User: Which surface of this serine/threonine protein kinase from unclassified Theionarchaea does the 64-residue minibinder cover?

Target: MTPDIYDVLNYPQRKKNKELEHVFDNLGVELIPFGEKKIFGVPVLGKGWSSIVIYGMFRGKKAAVKIQRADSHRISLKREASFLRIVNEHEIGPVLYHEGENFLIMEYLEGIPIRETVIEKKHIISFFEQCNVLDLLKIDHSQIQGGKHLIVGEKCWIIDFEKAGYRTPRNVSSLISELFLKKTAFARELKARFCIDKDYLIAAIRQYKHCFDGKVILDALQW

Starting binder: MRRRLTPEERRVRRMLRRGLRLFFYTGDSRELYEAVKELLRRVNDPGARFRARQLLRVLEEMMR

Co-folded model of the target and the binder:
């Protein structure tokens, strides 16, 4: 059995998808077996409930190609693309290069999740500023906690908008809680390093929810 | 972003970025408010205009 990146396109079914192959050929997408996950023995970037993510090249740029799984019952990629177009106008998230019927071609991010690298004040401020913009737009990302969607590299990126929605936003509060208020070793280290007063910060978050003024939080952080 | 922006759209987006940053650091919404109004004057994209009107409402509620 010969591994072929194009055998993954109908995952979880192991069979070719000639229609999608022709679409990719016409767009100039080259899929490349690369990543820490495997599908049918083929390296890929990611494997989830509704989609898979495959590394590739698109018009000379490194790309992440997110493809809806054949057994998916959700239209989450259309939702994600809709939000990416909006937030990309504010330099938030991976750049959306192309939206297809059941796939997205996006910027490949060369970076590491925030909890897996040494971070600086500038990284925290960048995520905070981005979350403030999302709050003002009334877009709730809903997956900020855990830090898995906060990527640190030459820039700071918030990823995975598939569960985002227009609702009461909790982006700044989720970020600040993850970084400084959770009872994790990560949050305890940051709280100690930046001399954070927990009660002061909690009060500031409560005030922030009524005004979306980032200065309220910055003052509580003494930044 | 695949759509090519006109020079006027680029100018308005720079105004908006500056207004957002000033509000974030200082709480002063005046430049952001003016940027949103300029977007509504100069930009024809219906989606951008809808989001600008929503943001304008939020800013006006903060002022009073």
């Amino acid at each position: 059995m010969t591994p072929d990146i194009y055998d993954v396109l109908n995952y979880p079914q192991r069979k070719k998808n000639k229609e999608l192959e022709h679409v990719f050929d016409n767009l100039g997408v080259e899929l490349i077996p690369f990543g820490e996950k495997k599908i049918f023995g083929v390296p890929v970037l990611g494997k989830g409930w509704s989609s898979i993510v495959i590394y590739g090249m698109f018009r000379g740029k490194k790309a992440a190609v997110k493809i809806q799984r054949a057994d998916s019952h959700r239209i989450s990629l259309k939702r994600e693309a809709s939000f990416l177009r909006i937030v990309n106008e504010h330099e938030i998230g991976p750049v959306l290069y192309h939206e297809g019927e059941n796939f997205l071609i996006m910027e490949y991010l060369e970076g590491i999740p925030i909890r897996e690298t040494v971070i600086e004040k500038k990284h925290i401020i960048s995520f905070f500023e981005q979350c403030n913009v999302l709050d003002l737009l009334k877009i709730d990302h809903s997956q900020i906690q855990g830090g898995k969607h906060l990527i640190v590299g030459e820039k700071c990126w918030i990823i995975d908008f598939e569960k985002a929605g227009y609702r009461t936003p909790r982006n700044v509060s989720s970020l600040i809680s993850e970084l400084f208020l959770k009872k994790t070793a990560f949050a305890r280290e940051l709280k100690a390093r930046f001399c954070i007063d927990k009660d002061y910060l909690i009060a500031a978050i409560r005030q922030y929810k009524h005004c979306f003024d980032g200065k309220v939080i910055l003052d509580a952080l003494q930044w | 972003m695949r759509r090519r922006l006109t020079p006027e759209e680029r100018r308005v987006r720079r105004m908006l970025r500056r207004g957002l940053r000033l509000f974030f650091y200082t709480g002063d919404s005046r430049e952001l408010y003016e940027a949103v109004k300029e977007l509504l004057r100069r930009v024809n994209d219906p989606g951008a205009r809808f989001r600008a009107r929503q943001l304008l409402r939020v800013l006006e509620e903060m002022m009073r």

Advisor: It covers a mostly helical patch, where hydrophobic target residues such as Ile86, Phe128, Leu136, Phe212 and Leu218 lie among the acidic Glu89, Glu129 and Asp213. The binder meets it with helices 1 and 3. All structures and binding outcomes here are computed predictions, not experimental measurements.

User: With the starting design as the baseline, where does Arg17Pro land?

Advisor: Far below it in predicted binding. The binder's Arg17, in helix 1, only grazes target Glu91, yet with proline the binder cannot be placed reliably. Proline lacks a backbone amide hydrogen, so it probably disrupts the helix.

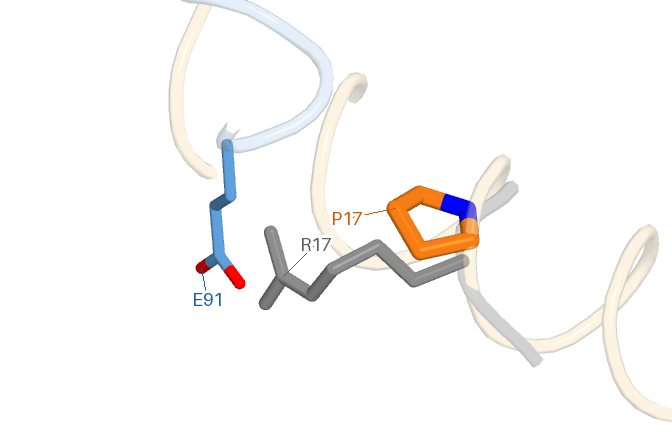
Arg17Pro is overlaid on the earlier pose near target Glu91, with the old side chain gray, the new one orange and target residues blue. Throughout, dashed lines are the polar contacts of just the one model drawn; the discussion ignores those that don't recur across predictions.

User: Is Arg51Ala bad news for binding?

Advisor: Yes, it is predicted to bind worse. In helix 3, the binder's Arg51 rests against target Ile86 and forms a salt bridge with Glu89. Alanine only skims target Ile86, His90 and Leu137, and may be too small for this spot, though contacts also shift elsewhere.

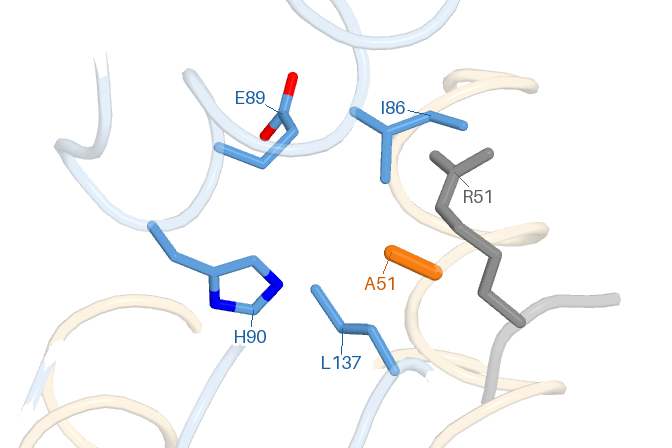
Arg51Ala is shown with target Ile86, Glu89, His90 and Leu137.

User: Can Arg51Thr out-bind the baseline?

Advisor: Yes, in the predictions it can, and it becomes the baseline. Threonine gives up the salt bridge but fits against target Ile86 and Leu137 and hydrogen-bonds to His90. Its methyl and hydroxyl groups seem to suit this partly polar patch. The binder's Phe24, Tyr25 and Gly27 also gain hydrogen bonds.

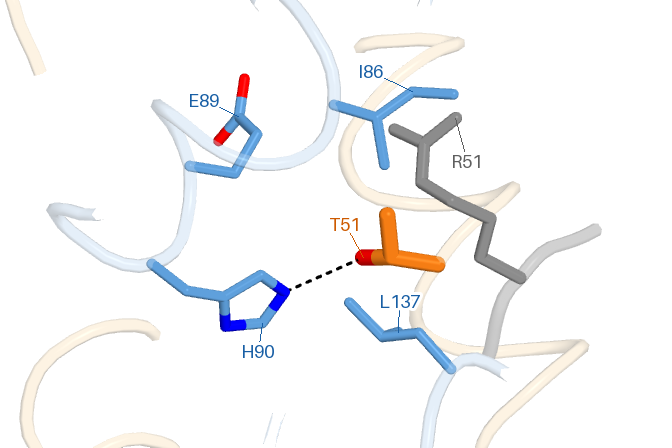
Arg51Thr is shown with target Ile86, Glu89, His90 and Leu137.

User: Where does Phe24Asn land relative to that baseline?

Advisor: Far below it, as modelled. The binder's Phe24, in helix 1, nestles among target Phe128, Glu129, Asn132, Gly214 and Leu218, with backbone hydrogen bonds to Gly214 and Lys215. With asparagine no dependable complex emerges, probably because a small polar amide cannot replace the ring's broad hydrophobic surface.

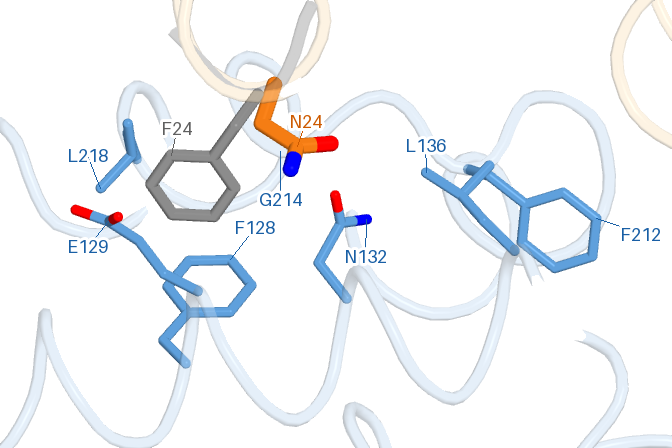
Phe24Asn is overlaid on the earlier pose, among target residues including Phe128, Glu129, Asn132 and Leu218.

User: Is Val43Thr/Arg57Lys/Met62His bad news?

Advisor: Yes, predicted binding falls. Binder positions 43, in a loop, and 57, in helix 3, have no lasting target contact before or after. At 62, also in helix 3, methionine brushes target Cys211, while histidine brushes Cys211 and Asp213. The binder's backbone loses hydrogen bonds to target Asp213 and Gly214, which may matter, but no single mutation can be blamed.

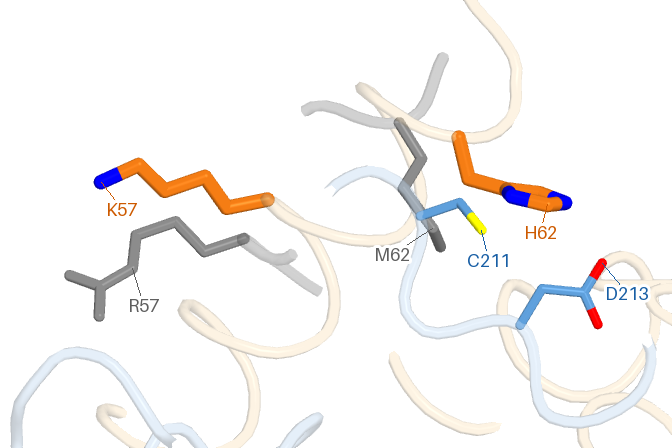
Met62His and Arg57Lys are shown with target Cys211 and Asp213.

User: Can Val58Pro bind more tightly than the baseline?

Advisor: No, it is predicted to fall short. The binder's Val58 sits against target Leu136, Lys138 and Phe212, whereas proline hardly reaches Leu136. Proline may also distort helix 3, so lost packing need not be the cause.

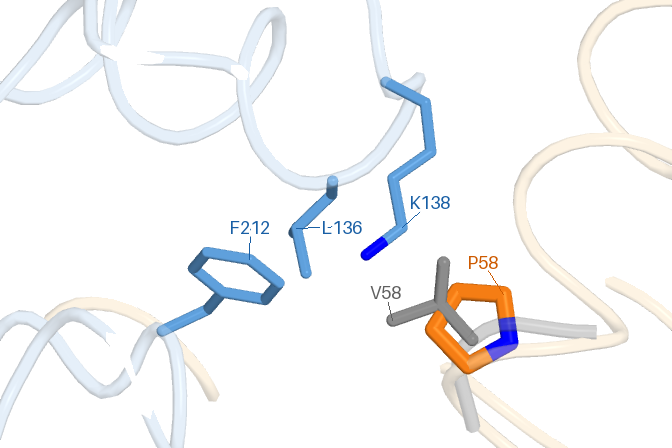
Val58Pro is shown with target Leu136, Lys138 and Phe212.

User: Where does Phe24Thr stand against the baseline?

Advisor: Far below it in the predictions. Without the ring that lies against target Phe128 and Leu218, the binder again finds no convincing position. Both substitutions suggest that this site needs a large hydrophobic side chain.

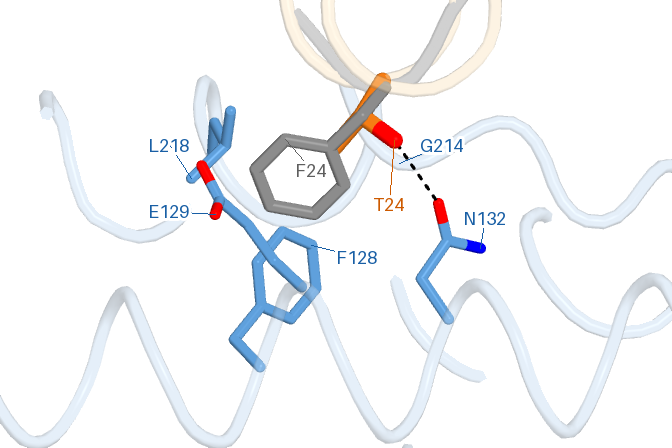
Phe24Thr is shown with target Phe128, Glu129, Asn132, Gly214 and Leu218.

User: Does Met1Gln/Tyr25Arg/Ala48Tyr hurt binding?

Advisor: Yes, the predicted loss is large. In binder helix 1, Tyr25 hydrogen-bonds to target Glu129 and leans on Leu218, while arginine only grazes Lys215 and Leu218. At the binder's N-terminus, glutamine trades methionine's packing against target Asn88 and Glu91 for a faint touch on Tyr97. In helix 3, Tyr48 packs against and hydrogen-bonds to target Glu89, which alanine hardly reaches, but the binder's Arg13 loses its salt bridge there. These effects cannot be separated.

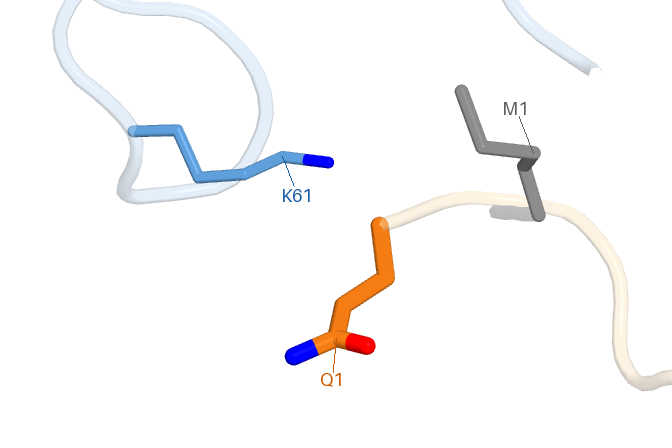
Met1Gln is shown near target Lys61, with the old binder overlaid on the new pose.

User: Can Arg2Val/Gln54Arg/Val58Ala out-bind the baseline?

Advisor: Yes, it is predicted to, and all three mutations carry forward. In binder helix 3, Gln54 only skims the target, whereas arginine lies along target Leu137 and Tyr166 and hydrogen-bonds to the Leu137 backbone. The binder's Ala58 loses most of valine's packing, and loop position 2 has no stable contact either way. Arginine's reach plausibly outweighs the loss, though no design isolates it.

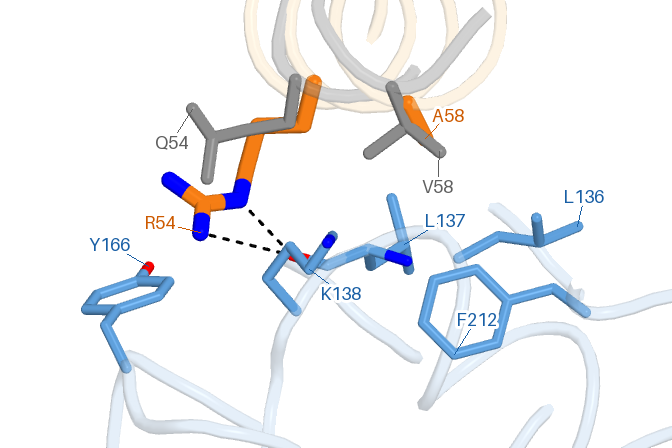
Gln54Arg and Val58Ala are shown with target Leu136, Leu137, Lys138, Tyr166 and Phe212.

User: Where does Gly27His/Thr51His/Arg54Ile land?

Advisor: Far below the new baseline in computed binding. The binder's His27, in a loop, hydrogen-bonds to target Asp213, as glycine's backbone does. Its His51 swaps a hydrogen bond to target His90 for one to Tyr166, and its Ile54 meets target Leu137 and Lys138 but loses the backbone bond. Those lost bonds, or the loss of glycine's flexibility, may contribute, but the contacts do not fully explain so large a drop.

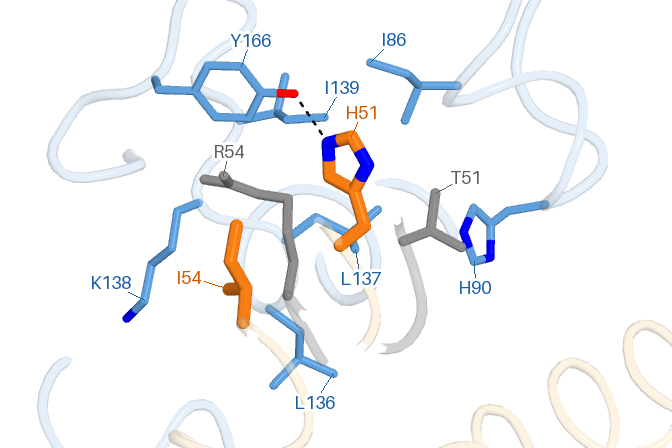
Thr51His and Arg54Ile are shown with target residues including Ile86, His90, Leu137 and Tyr166.

User: Is Ala58Thr bad news for binding?

Advisor: No, the prediction is good news, and this design becomes the baseline. Alanine in helix 3 scarcely meets target Leu136. Threonine packs against Leu136, Lys138 and Phe212 and hydrogen-bonds to the Leu136 backbone. It appears to offer valine's branched shape with a useful hydroxyl added.

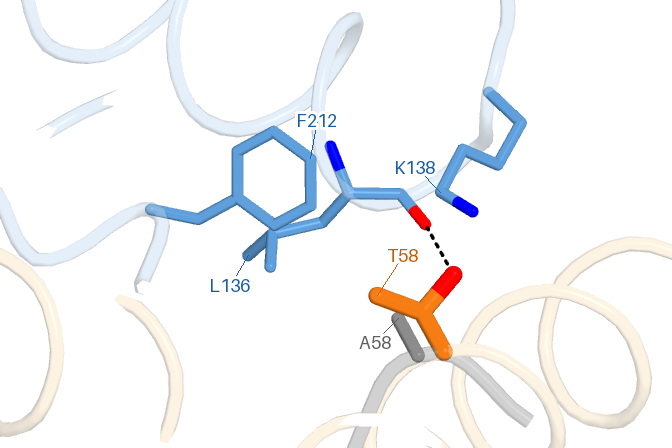
Ala58Thr is shown with target Leu136, Lys138 and Phe212.

User: Can Ser29Leu out-bind that design?

Advisor: No, they tie in the predictions, so the baseline stays. At this position in binder helix 2, neither serine nor leucine holds a contact with the target.

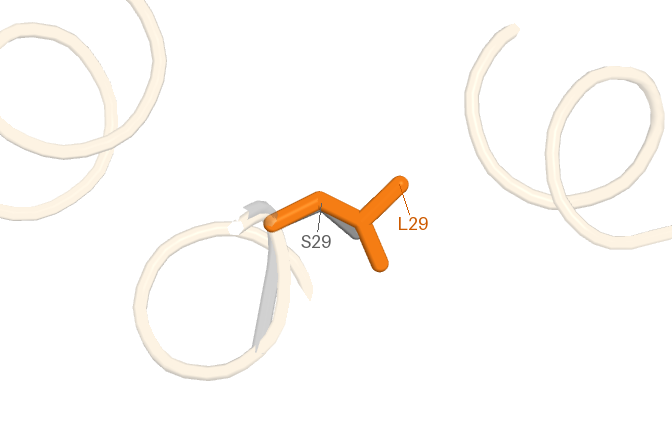
Ser29Leu is shown with no target residue close enough to draw.

User: Where does Arg64Ala land?

Advisor: On par in predicted binding, and it is not kept. The binder's last residue does not steadily engage the target in either form, so its charge seems to add little.

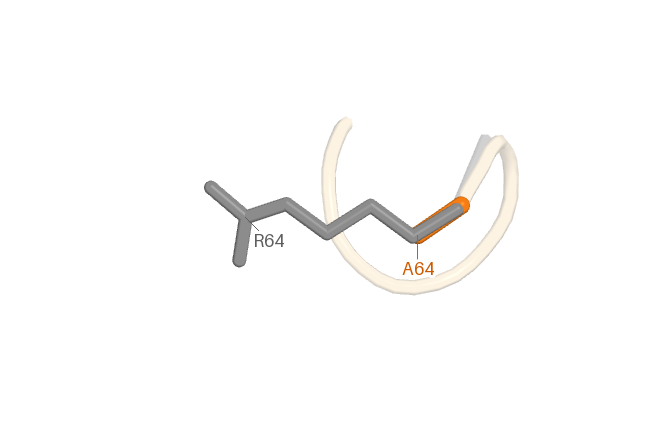
Arg64Ala is shown with no target residue in drawing range.

User: Is Phe50Leu/Leu55Ala/Thr58Asp bad for binding?

Advisor: Yes, it is predicted to be far worse, with no reliable placement of the binder. All three positions face the target from helix 3: Phe50 meets target Ile86 and Tyr166, Leu55 meets Leu136 and Leu137, and Thr58 bonds to the Leu136 backbone. Shrinking hydrophobic side chains while putting a charge near target Phe212 probably undermines this face, though each mutation's share is unknown.

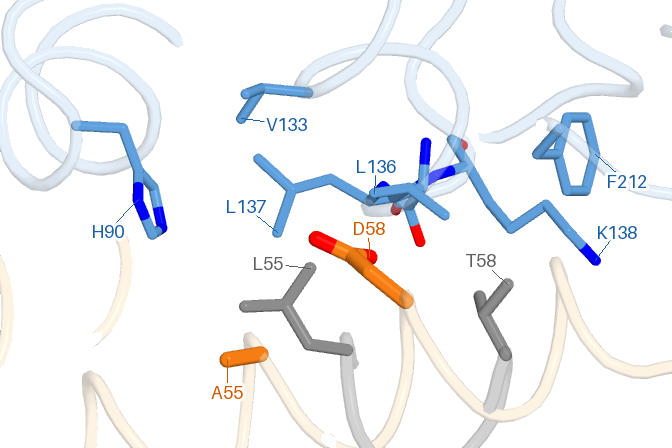
Thr58Asp and Leu55Ala are overlaid on the earlier pose, near target residues including Leu136, Leu137, Lys138 and Phe212.

User: Can Leu22Glu beat the baseline?

Advisor: No, modelled binding is about equal, and leucine stays. Although binder position 22 adjoins interface residues in helix 1, neither side chain makes a persistent target contact.

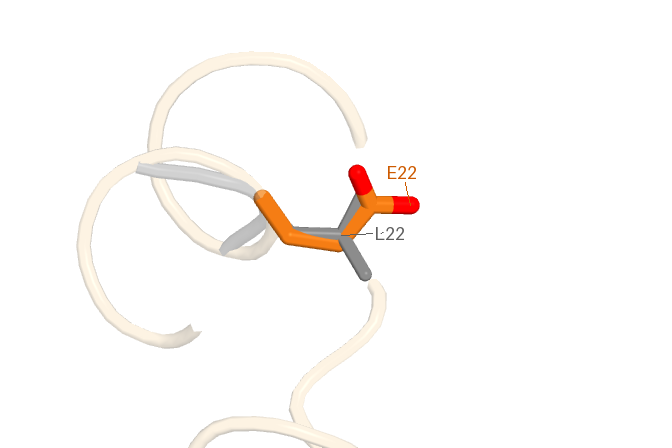
Leu22Glu is shown with no target residue near enough to include.

User: Where does Arg41Asp stand?

Advisor: Level with the baseline, as predicted, so it is not carried forward. Neither residue at this position in binder helix 2 engages the target, which likely explains why reversing the charge matters so little.

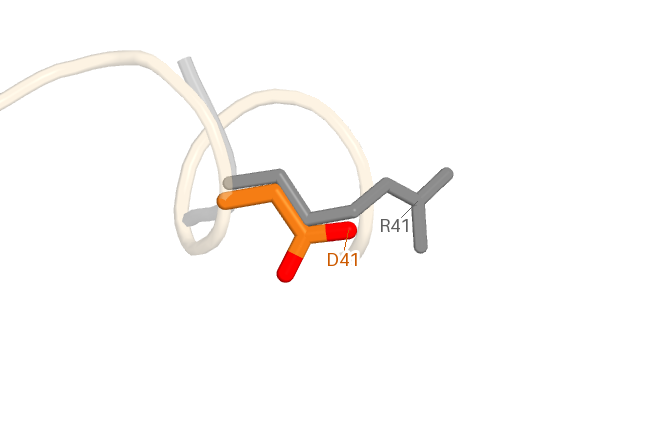
Arg41Asp is shown with no target residue close enough to appear.

User: Is Arg21Met bad news?

Advisor: No, it is neither good nor bad for predicted binding, and the baseline stands. The binder's Arg21, in helix 1, forms a salt bridge with target Glu129, while methionine keeps no steady contact. That bridge seems dispensable, perhaps because water competes for both charges.

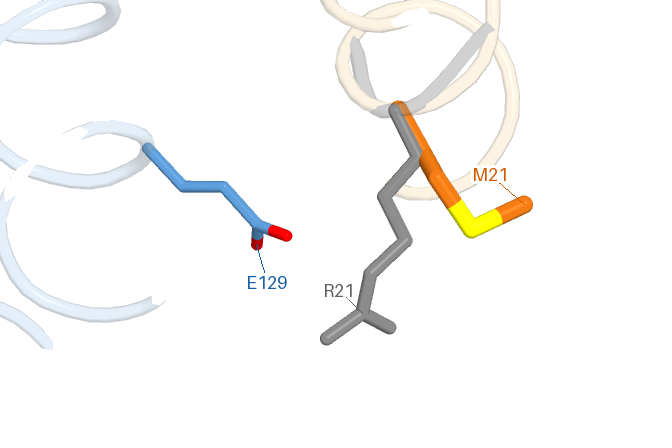
Arg21Met is shown with target Glu129.

User: Which design is best overall?

Advisor: The one carrying Arg2Val/Arg51Thr/Gln54Arg/Val58Thr relative to the start. It is predicted to bind far better than the starting design, and its interface is modelled with confidence.

Final binder: MVRRLTPEERRVRRMLRRGLRLFFYTGDSRELYEAVKELLRRVNDPGARFTARRLLRTLEEMMR

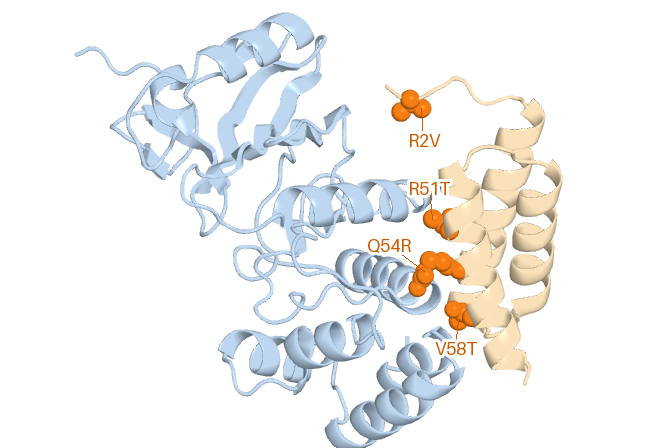
The final complex has the target in pale blue and the binder in pale orange, with side chains that differ from the start as orange spheres.

User: What does this target want from a binder?

Advisor: On binder helix 1, the predictions favor a large hydrophobic ring at 24, set against target Phe128 and Leu218 and flanked by the binder's Phe23 and Tyr25. On helix 3, they favor side chains that both pack and hydrogen-bond: threonine at 51 for target His90, threonine at 58 for the target's Leu136 backbone, and probably arginine at 54 for its Leu137 backbone. The binder's hydrophobic Phe50 and Leu55 also look worth keeping, although, like Tyr25 and Arg54, they change only in combination with other positions.

The predictions tolerate the substitutions at binder positions 21, 22, 29, 41 and 64. They disfavor proline in the contacting helices, small polar residues at 24, alanine at 51, and trimming the hydrophobic face of helix 3 while adding an acidic residue to it.